# Nanobody designs against a TP901-1 family phage major tail protein

The target was a TP901-1 family phage major tail protein from Alphaproteobacteria.

Target sequence: MAAQQGKELLLKIHDGTDYQLIGGFTSNNFTINGETVDVTTKDSAGFKEYLDGAGVRFISTTGEGVFMNDAAFGVAHGYVLAGTHPDCQLIVPGFGTYTGRFAIKSLQMTGTQEGAVTYSFDLESAGVITFA

Starting nanobody, numbered sequentially: QVQLVESGGGLVQAGGSLRLSCTASGYTSGLFLMAWYRQAPGKERELVAAITSDGVPIYADSVKGRFTISRDNTKNTVSLQMDSLKPEDTAVYYCNAERIDKEQAKIISFWGQGTQVTVSS

In silico complex, binder last:
Amino acid sequence: MAAQQGKELLLKIHDGTDYQLIGGFTSNNFTINGETVDVTTKDSAGFKEYLDGAGVRFISTTGEGVFMNDAAFGVAHGYVLAGTHPDCQLIVPGFGTYTGRFAIKSLQMTGTQEGAVTYSFDLESAGVITFA
Amino acid sequence: QVQLVESGGGLVQAGGSLRLSCTASGYTSGLFLMAWYRQAPGKERELVAAITSDGVPIYADSVKGRFTISRDNTKNTVSLQMDSLKPEDTAVYYCNAERIDKEQAKIISFWGQGTQVTVSS
């Protein structure tokens, strides 16, 4: 079976006008109502059940940027500084999109020997989540 | 290394408007975020608005819909248009700019001297 290229979760954050894709965000799982879903699995019956069942009350994920995009980091950092919960879309390619307000719970930077800077952050839903 | 100079503060009646401006000079490349903070007497400094180098604005809930942040990367200027001002907006407003030190993987913050905004009832 061919690898599922681009099957990582995508994150968009609303900037007051439009949803902006957060480039460099990578994540391959999330937690729905306390159960972890691995999006790299093509035919998870549990994954499909959560997507079709609706009634998502809590969703969380941890994302990482391999090479930091200054603008994407700036958006995440700005919301941490503001202490506000942006409107976000968490996109599961090929399945659908979770939409709602999310809290950025942590934001951490690390450096590498080659001068690259990477970051990681935790997202948690902060209100009603809809799926389509 | 980066110097920030604010202007545009002053006294205004409630419901009025002011426009703050801040110009960065020195080593201004790599300023991934510019922002306005404010500090009222007896309170901690708080973010008012921030804007990324790509022009994405972020607002504190208390000012959303009333304030507009903008940034001109060619002039290294960040501005804050403050409309529908309330007495609660009275504070010293500080310009902030941030750069990443890629060797140390940390954020370096630069601050202006502050400009007073007073909103009378």

All structures and binding outcomes below are predictions from modelled interfaces, not measurements.

## The CDR2 edge

With Val56→Ile in the nanobody's CDR2, predicted binding went up. Valine had touched the target's Asp15 and Val75, whereas isoleucine kept only Val75. A larger hydrophobic side chain may have suited that helical residue, though the contacts alone did not explain the gain. This design became the parent, the best so far and the basis for further edits.

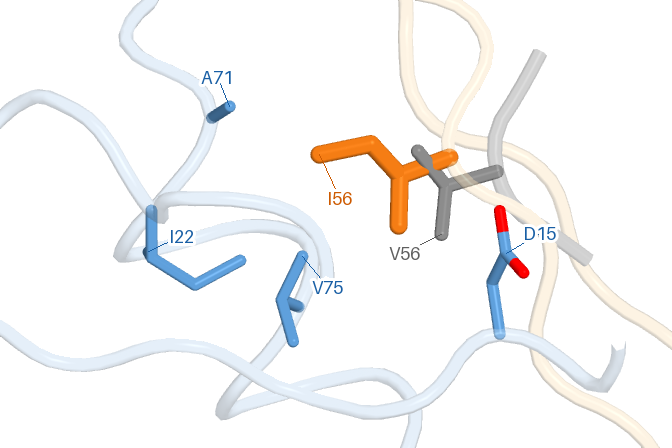
Val56→Ile near target Asp15, Ile22, Ala71 and Val75, with the old side chain gray, the new one orange and target residues blue. Only one of the repeated predictions is pictured each time, with dashes for its possible hydrogen bonds; some don't hold up in repeat predictions, and the text doesn't count them.

The effect of Pro57→Ala + Tyr59→Ser, also in CDR2, was a reduction in predicted binding. Proline had rested against target Asp15, but alanine only grazed it and Tyr79. Tyrosine's light contact with target Asp15, Ala82 and Thr84 shrank to Thr84, although binder Ile58 gained target Val75. Lost bulk or lost proline rigidity could have been responsible, and neither edit was kept.

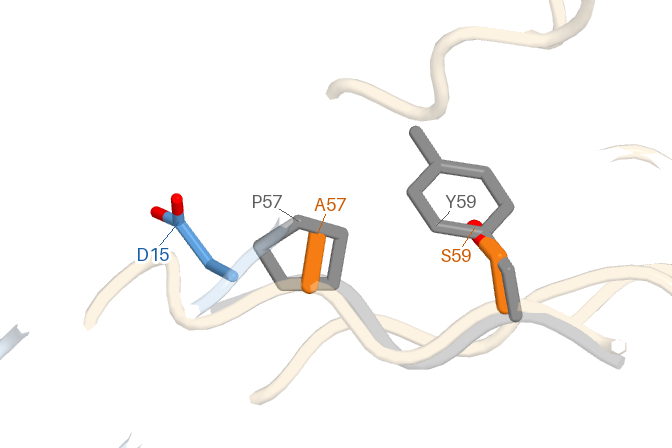
Pro57→Ala + Tyr59→Ser beside target Asp15.

## CDR3 and the target strands

The CDR3 variant Lys102→Tyr was predicted to bind about as well as the parent. The ring retained lysine's contact with target Val117 and added Phe67, but binder Ile100 lost target Phe73. These changes may have offset each other, and the parent stood.

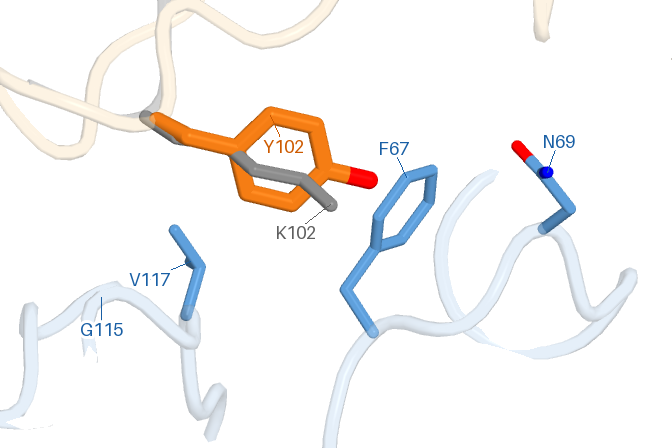
Lys102→Tyr among target Phe67, Asn69, Gly115 and Val117.

With Glu98→Thr + Ala105→Thr in CDR3, predicted binding fell sharply. Glutamate had hydrogen-bonded to target His77 and alanine had lain against target Thr110, but the variant could not be placed reliably. Threonine was plausibly too short to reach the histidine, although the edit at 105 could also have contributed. Both were discarded.

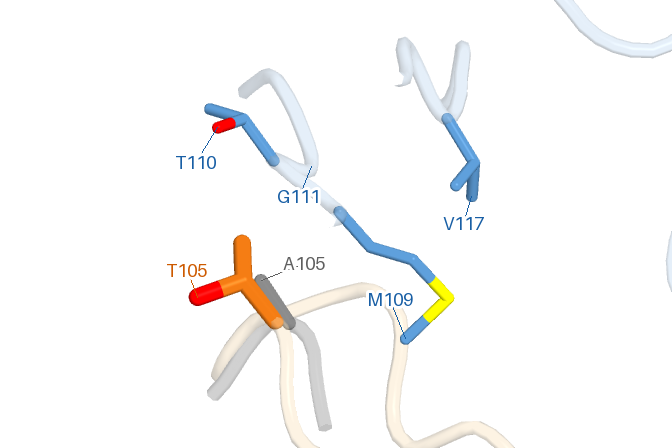
Ala105→Thr near target Met109, Thr110, Gly111 and Val117.

## The helical face and its margin

The effect of Leu33→Phe + Ile56→Tyr, in CDR1 and CDR2 respectively, was an improvement in predicted binding. Leucine had only brushed the target helix, whereas phenylalanine settled against His77, Gly78 and Leu81. Tyr56 kept target Val75, reached Asp15, Gln20 and Tyr79, and hydrogen-bonded to Tyr79. Glycine leaves room on a helix for a flat ring, and tyrosine combines packing with a polar tip, so either edit could have helped. Both entered the new parent.

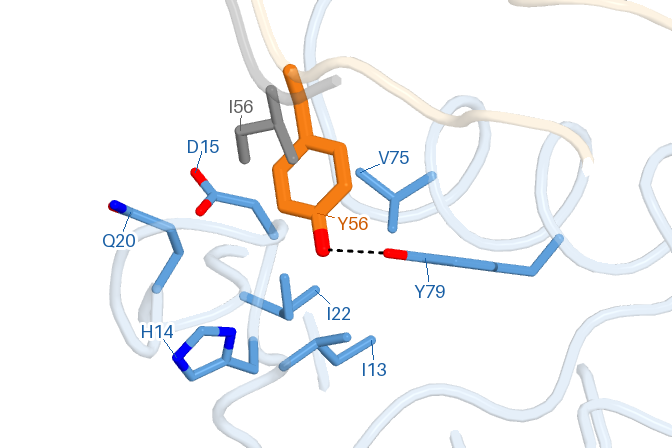
Ile56→Tyr with target Ile13, His14, Asp15, Gln20, Ile22, Val75 and Tyr79.

The CDR3 variant Ala105→Pro behaved in the model much like the parent. Proline kept target Met109 and exchanged Thr110 for Gly111, while binder Ile107 lost Met109. The compact ring apparently fitted against the strand without net benefit, and it was not adopted here.

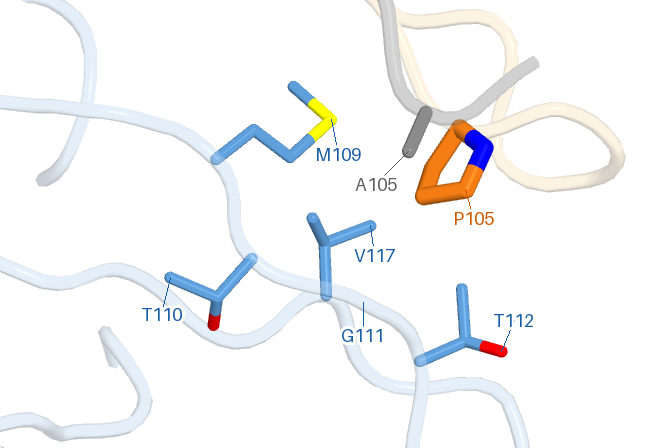
Ala105→Pro beside target Met109, Thr110, Gly111, Thr112 and Val117.

## Around target His77

With Phe32→Arg in CDR1, predicted binding dropped steeply. Phenylalanine had covered target Phe73, Gly74 and His77, and the variant had no dependable pose. A flexible, charged side chain was probably a poor substitute on this largely nonpolar patch, so Phe32 stayed.

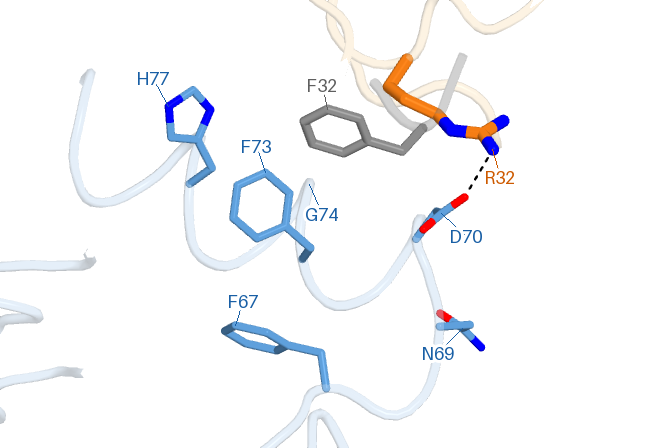
Phe32→Arg near target Phe67, Asn69, Asp70, Phe73, Gly74 and His77.

The effect of Phe33→Trp + Glu98→Ala, spanning CDR1 and CDR3, was a large reduction in predicted binding. Both original residues had engaged target His77, with Phe33 also covering Gly78 and Leu81, but no convincing arrangement emerged for the variant. Alanine could not supply the hydrogen bond, and tryptophan may have crowded the helix. The pair was dropped without these explanations being separated.

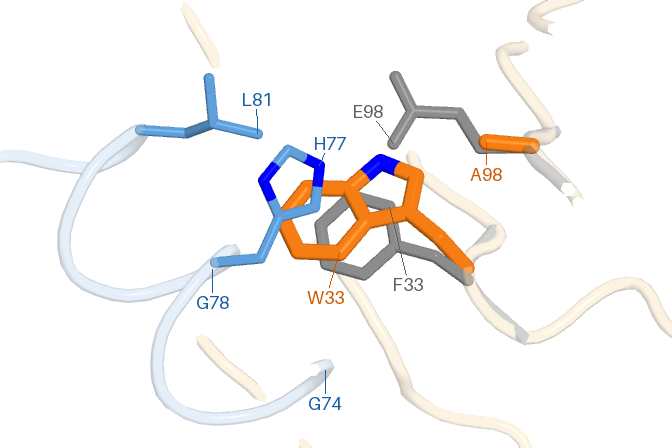
Phe33→Trp + Glu98→Ala laid onto the earlier design's pose, with target Gly74, His77, Gly78 and Leu81.

The variant Glu98→Gln was computed to be about equivalent to the parent. Glutamine has glutamate's reach without its charge, and it preserved the hydrogen bond to target His77. This suggested that length and hydrogen bonding mattered more than charge. The parent retained glutamate.

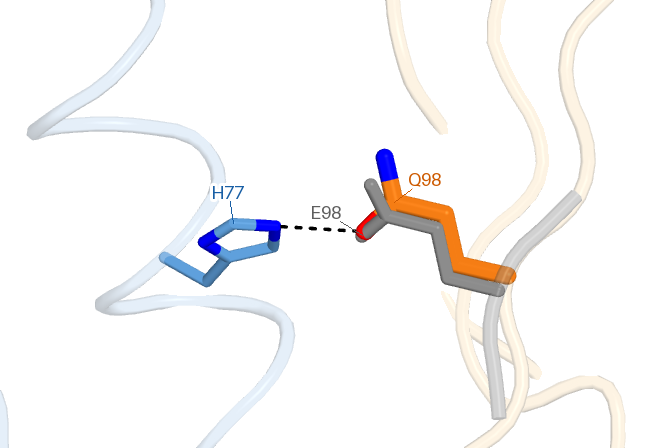
Glu98→Gln beside target His77.

With Phe32→Trp, predicted binding went down. The larger ring kept target Phe73, Gly74 and His77 and added Phe67, while binder Glu98 gained packing against His77. However, binder Thr52, Ile100 and Ala105 lost target Val75, Phe73 and Met109, respectively. The extra bulk seemed to disturb the fit elsewhere, and the edit was rejected.

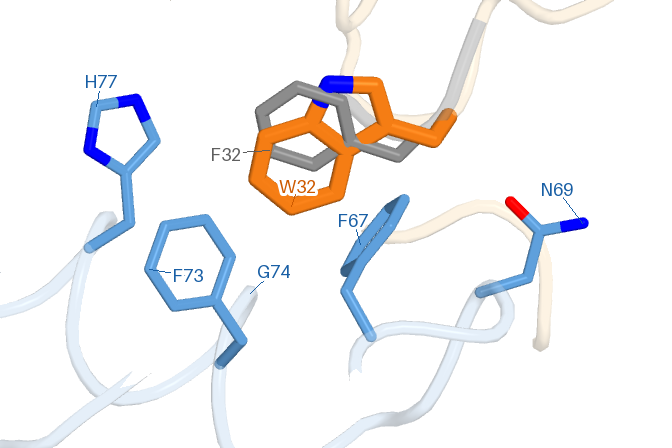
Phe32→Trp among target Phe67, Asn69, Phe73, Gly74 and His77.

The effect of Phe32→Thr + Ile107→Leu, in CDR1 and CDR3, was a severe reduction in predicted binding. Threonine gave up target Phe73, Gly74 and His77 and touched only Asp70. Leucine, like isoleucine, met target Phe73, His77 and Met109. The missing ring was therefore the likelier cause, though the leucine edit was never tested alone. Neither was carried forward.

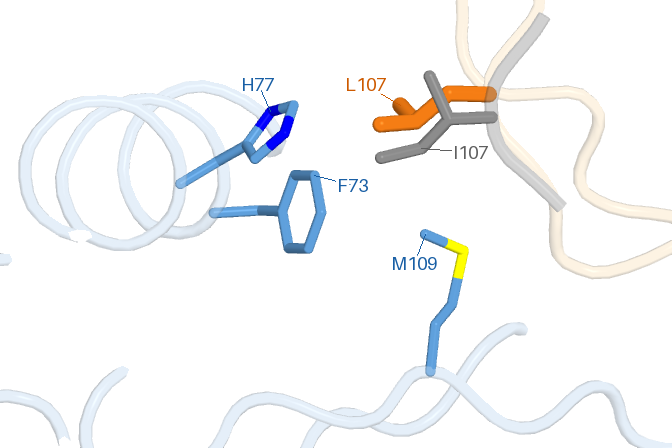
Ile107→Leu beside target Phe73, His77 and Met109.

The CDR1 variant Phe33→His was modelled as a far weaker binder than the parent. Histidine held no stable contact, where phenylalanine had covered target His77, Gly78 and Leu81. The nanobody shifted position, and its Ala105 and Ile107 lost target Thr110 and Met109, respectively. A smaller, more polar ring apparently could not anchor this site, and Phe33 remained.

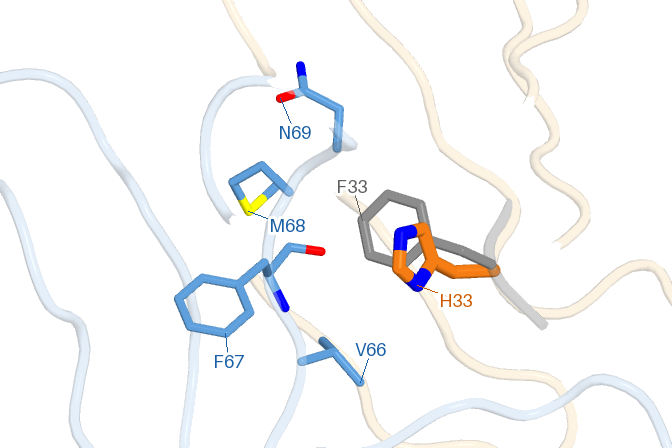
Phe33→His with the old binder laid onto the new pose, near target Val66, Phe67, Met68 and Asn69.

With Tyr59→Arg + Glu98→Ile, in CDR2 and CDR3, predicted binding fell a long way. Tyrosine had only skimmed target Ala82 and Thr84, whereas glutamate had hydrogen-bonded to His77, which isoleucine's side chain cannot do. The variant's pose was too uncertain to interpret. The result resembled the earlier losses of that bond, though arginine might have shared the blame, and the parent was kept.

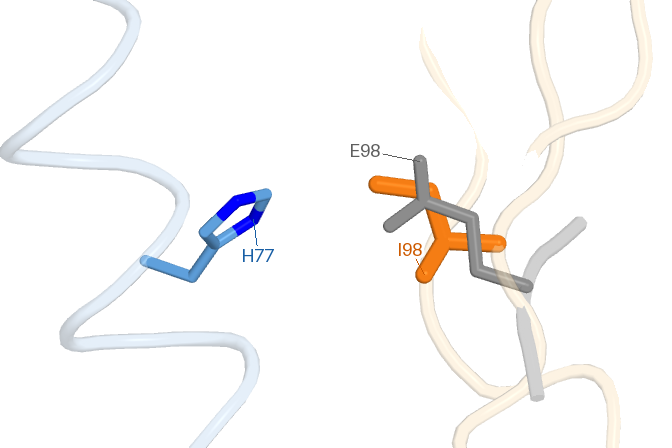
Glu98→Ile near target His77.

## The CDR2 and CDR3 flanks

The predicted effect of Asp54→Tyr in CDR2 was roughly neutral. Aspartate had no persistent contact in the parent, while tyrosine reached target Ala71. Binder Tyr56 gained a hydrogen bond to the backbone of target His14, and binder Ala105 lost target Thr110. Extra contact at this edge seemed to add little, and the edit was not retained.

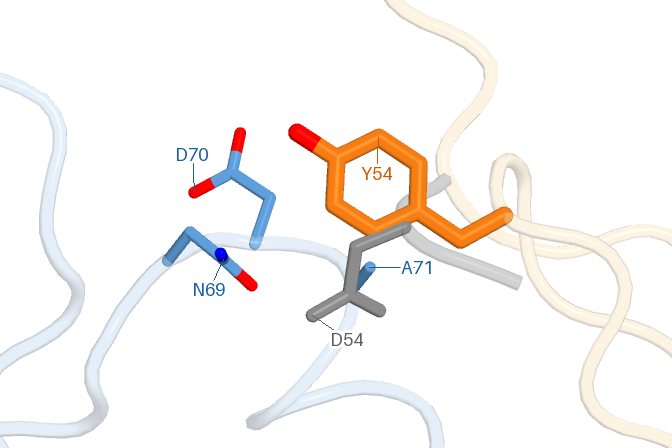
Asp54→Tyr near target Asn69, Asp70 and Ala71.

The CDR3 variant Ile100→Lys + Ala105→Pro was predicted to be a better binder than the parent. Isoleucine had lain against target Phe73 and Met109. Lysine gave up Phe73 but kept Met109, formed a salt bridge with target Asp70 and hydrogen-bonded to Tyr119. Proline again exchanged target Thr110 for Gly111. Elsewhere, binder Tyr56 gained the bond to the target's His14 backbone, and binder Lys102 lost target Val117.

Because proline alone had been neutral on the same parent, lysine probably supplied the gain, although cooperation between them remained possible. Its hydrocarbon stem could pack against methionine while its charged tip met polar partners. Both edits were kept.

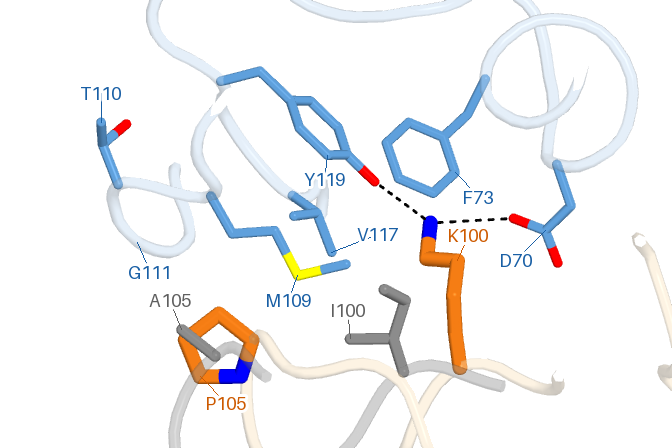
Ile100→Lys + Ala105→Pro with target Asp70, Phe73, Met109, Thr110, Gly111, Val117 and Tyr119.

## What the target wants from a binder

That last design was the best overall. It differed from the start by Leu33→Phe + Val56→Tyr + Ile100→Lys + Ala105→Pro, had a confidently modelled interface and was predicted to bind far better.

Final sequence: QVQLVESGGGLVQAGGSLRLSCTASGYTSGLFFMAWYRQAPGKERELVAAITSDGYPIYADSVKGRFTISRDNTKNTVSLQMDSLKPEDTAVYYCNAERKDKEQPKIISFWGQGTQVTVSS

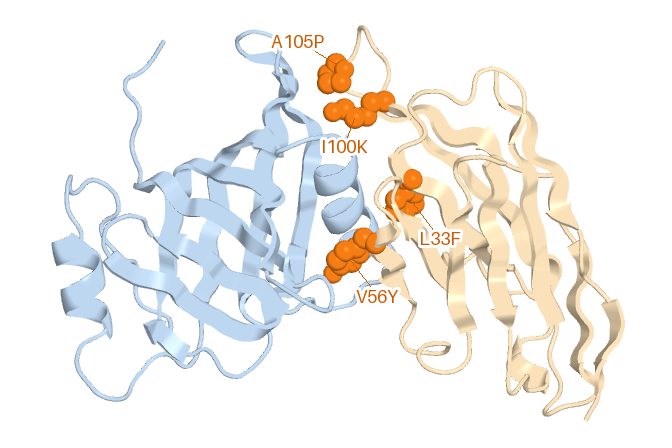
The final complex, with the target pale blue, the binder pale orange and side chains that differ from the start shown as orange spheres.

The predictions favored covering the target's helical face from Asp70 to Ala82. Phenylalanine suited binder positions 32 and 33, lying over target Gly74 and Gly78 and their larger neighbours. Position 98 appeared to need a long hydrogen-bonding partner for target His77, either glutamate or glutamine. Binder Leu47, Thr52, Ile58 and Ile107 supplied the surrounding packing.

At the margins, the predictions favored side chains that both packed and made polar bonds. Binder Tyr56 reached target Tyr79 and the His14 backbone, and binder Lys100 reached target Asp70 and Tyr119, though each arrived with a second edit. Tyrosine at 54 or 102, or proline alone at 105, brought no clear benefit.

The predictions disfavored arginine or tryptophan at binder position 32 and histidine at 33. On the weaker evidence of paired edits, they also argued against threonine at 32, tryptophan at 33, short or nonpolar residues at 98, and trimming Pro57 and Tyr59 together. Added contact was not enough by itself, and the favored designs extended the interface while preserving the phenylalanine packing and the hydrogen bond to target His77.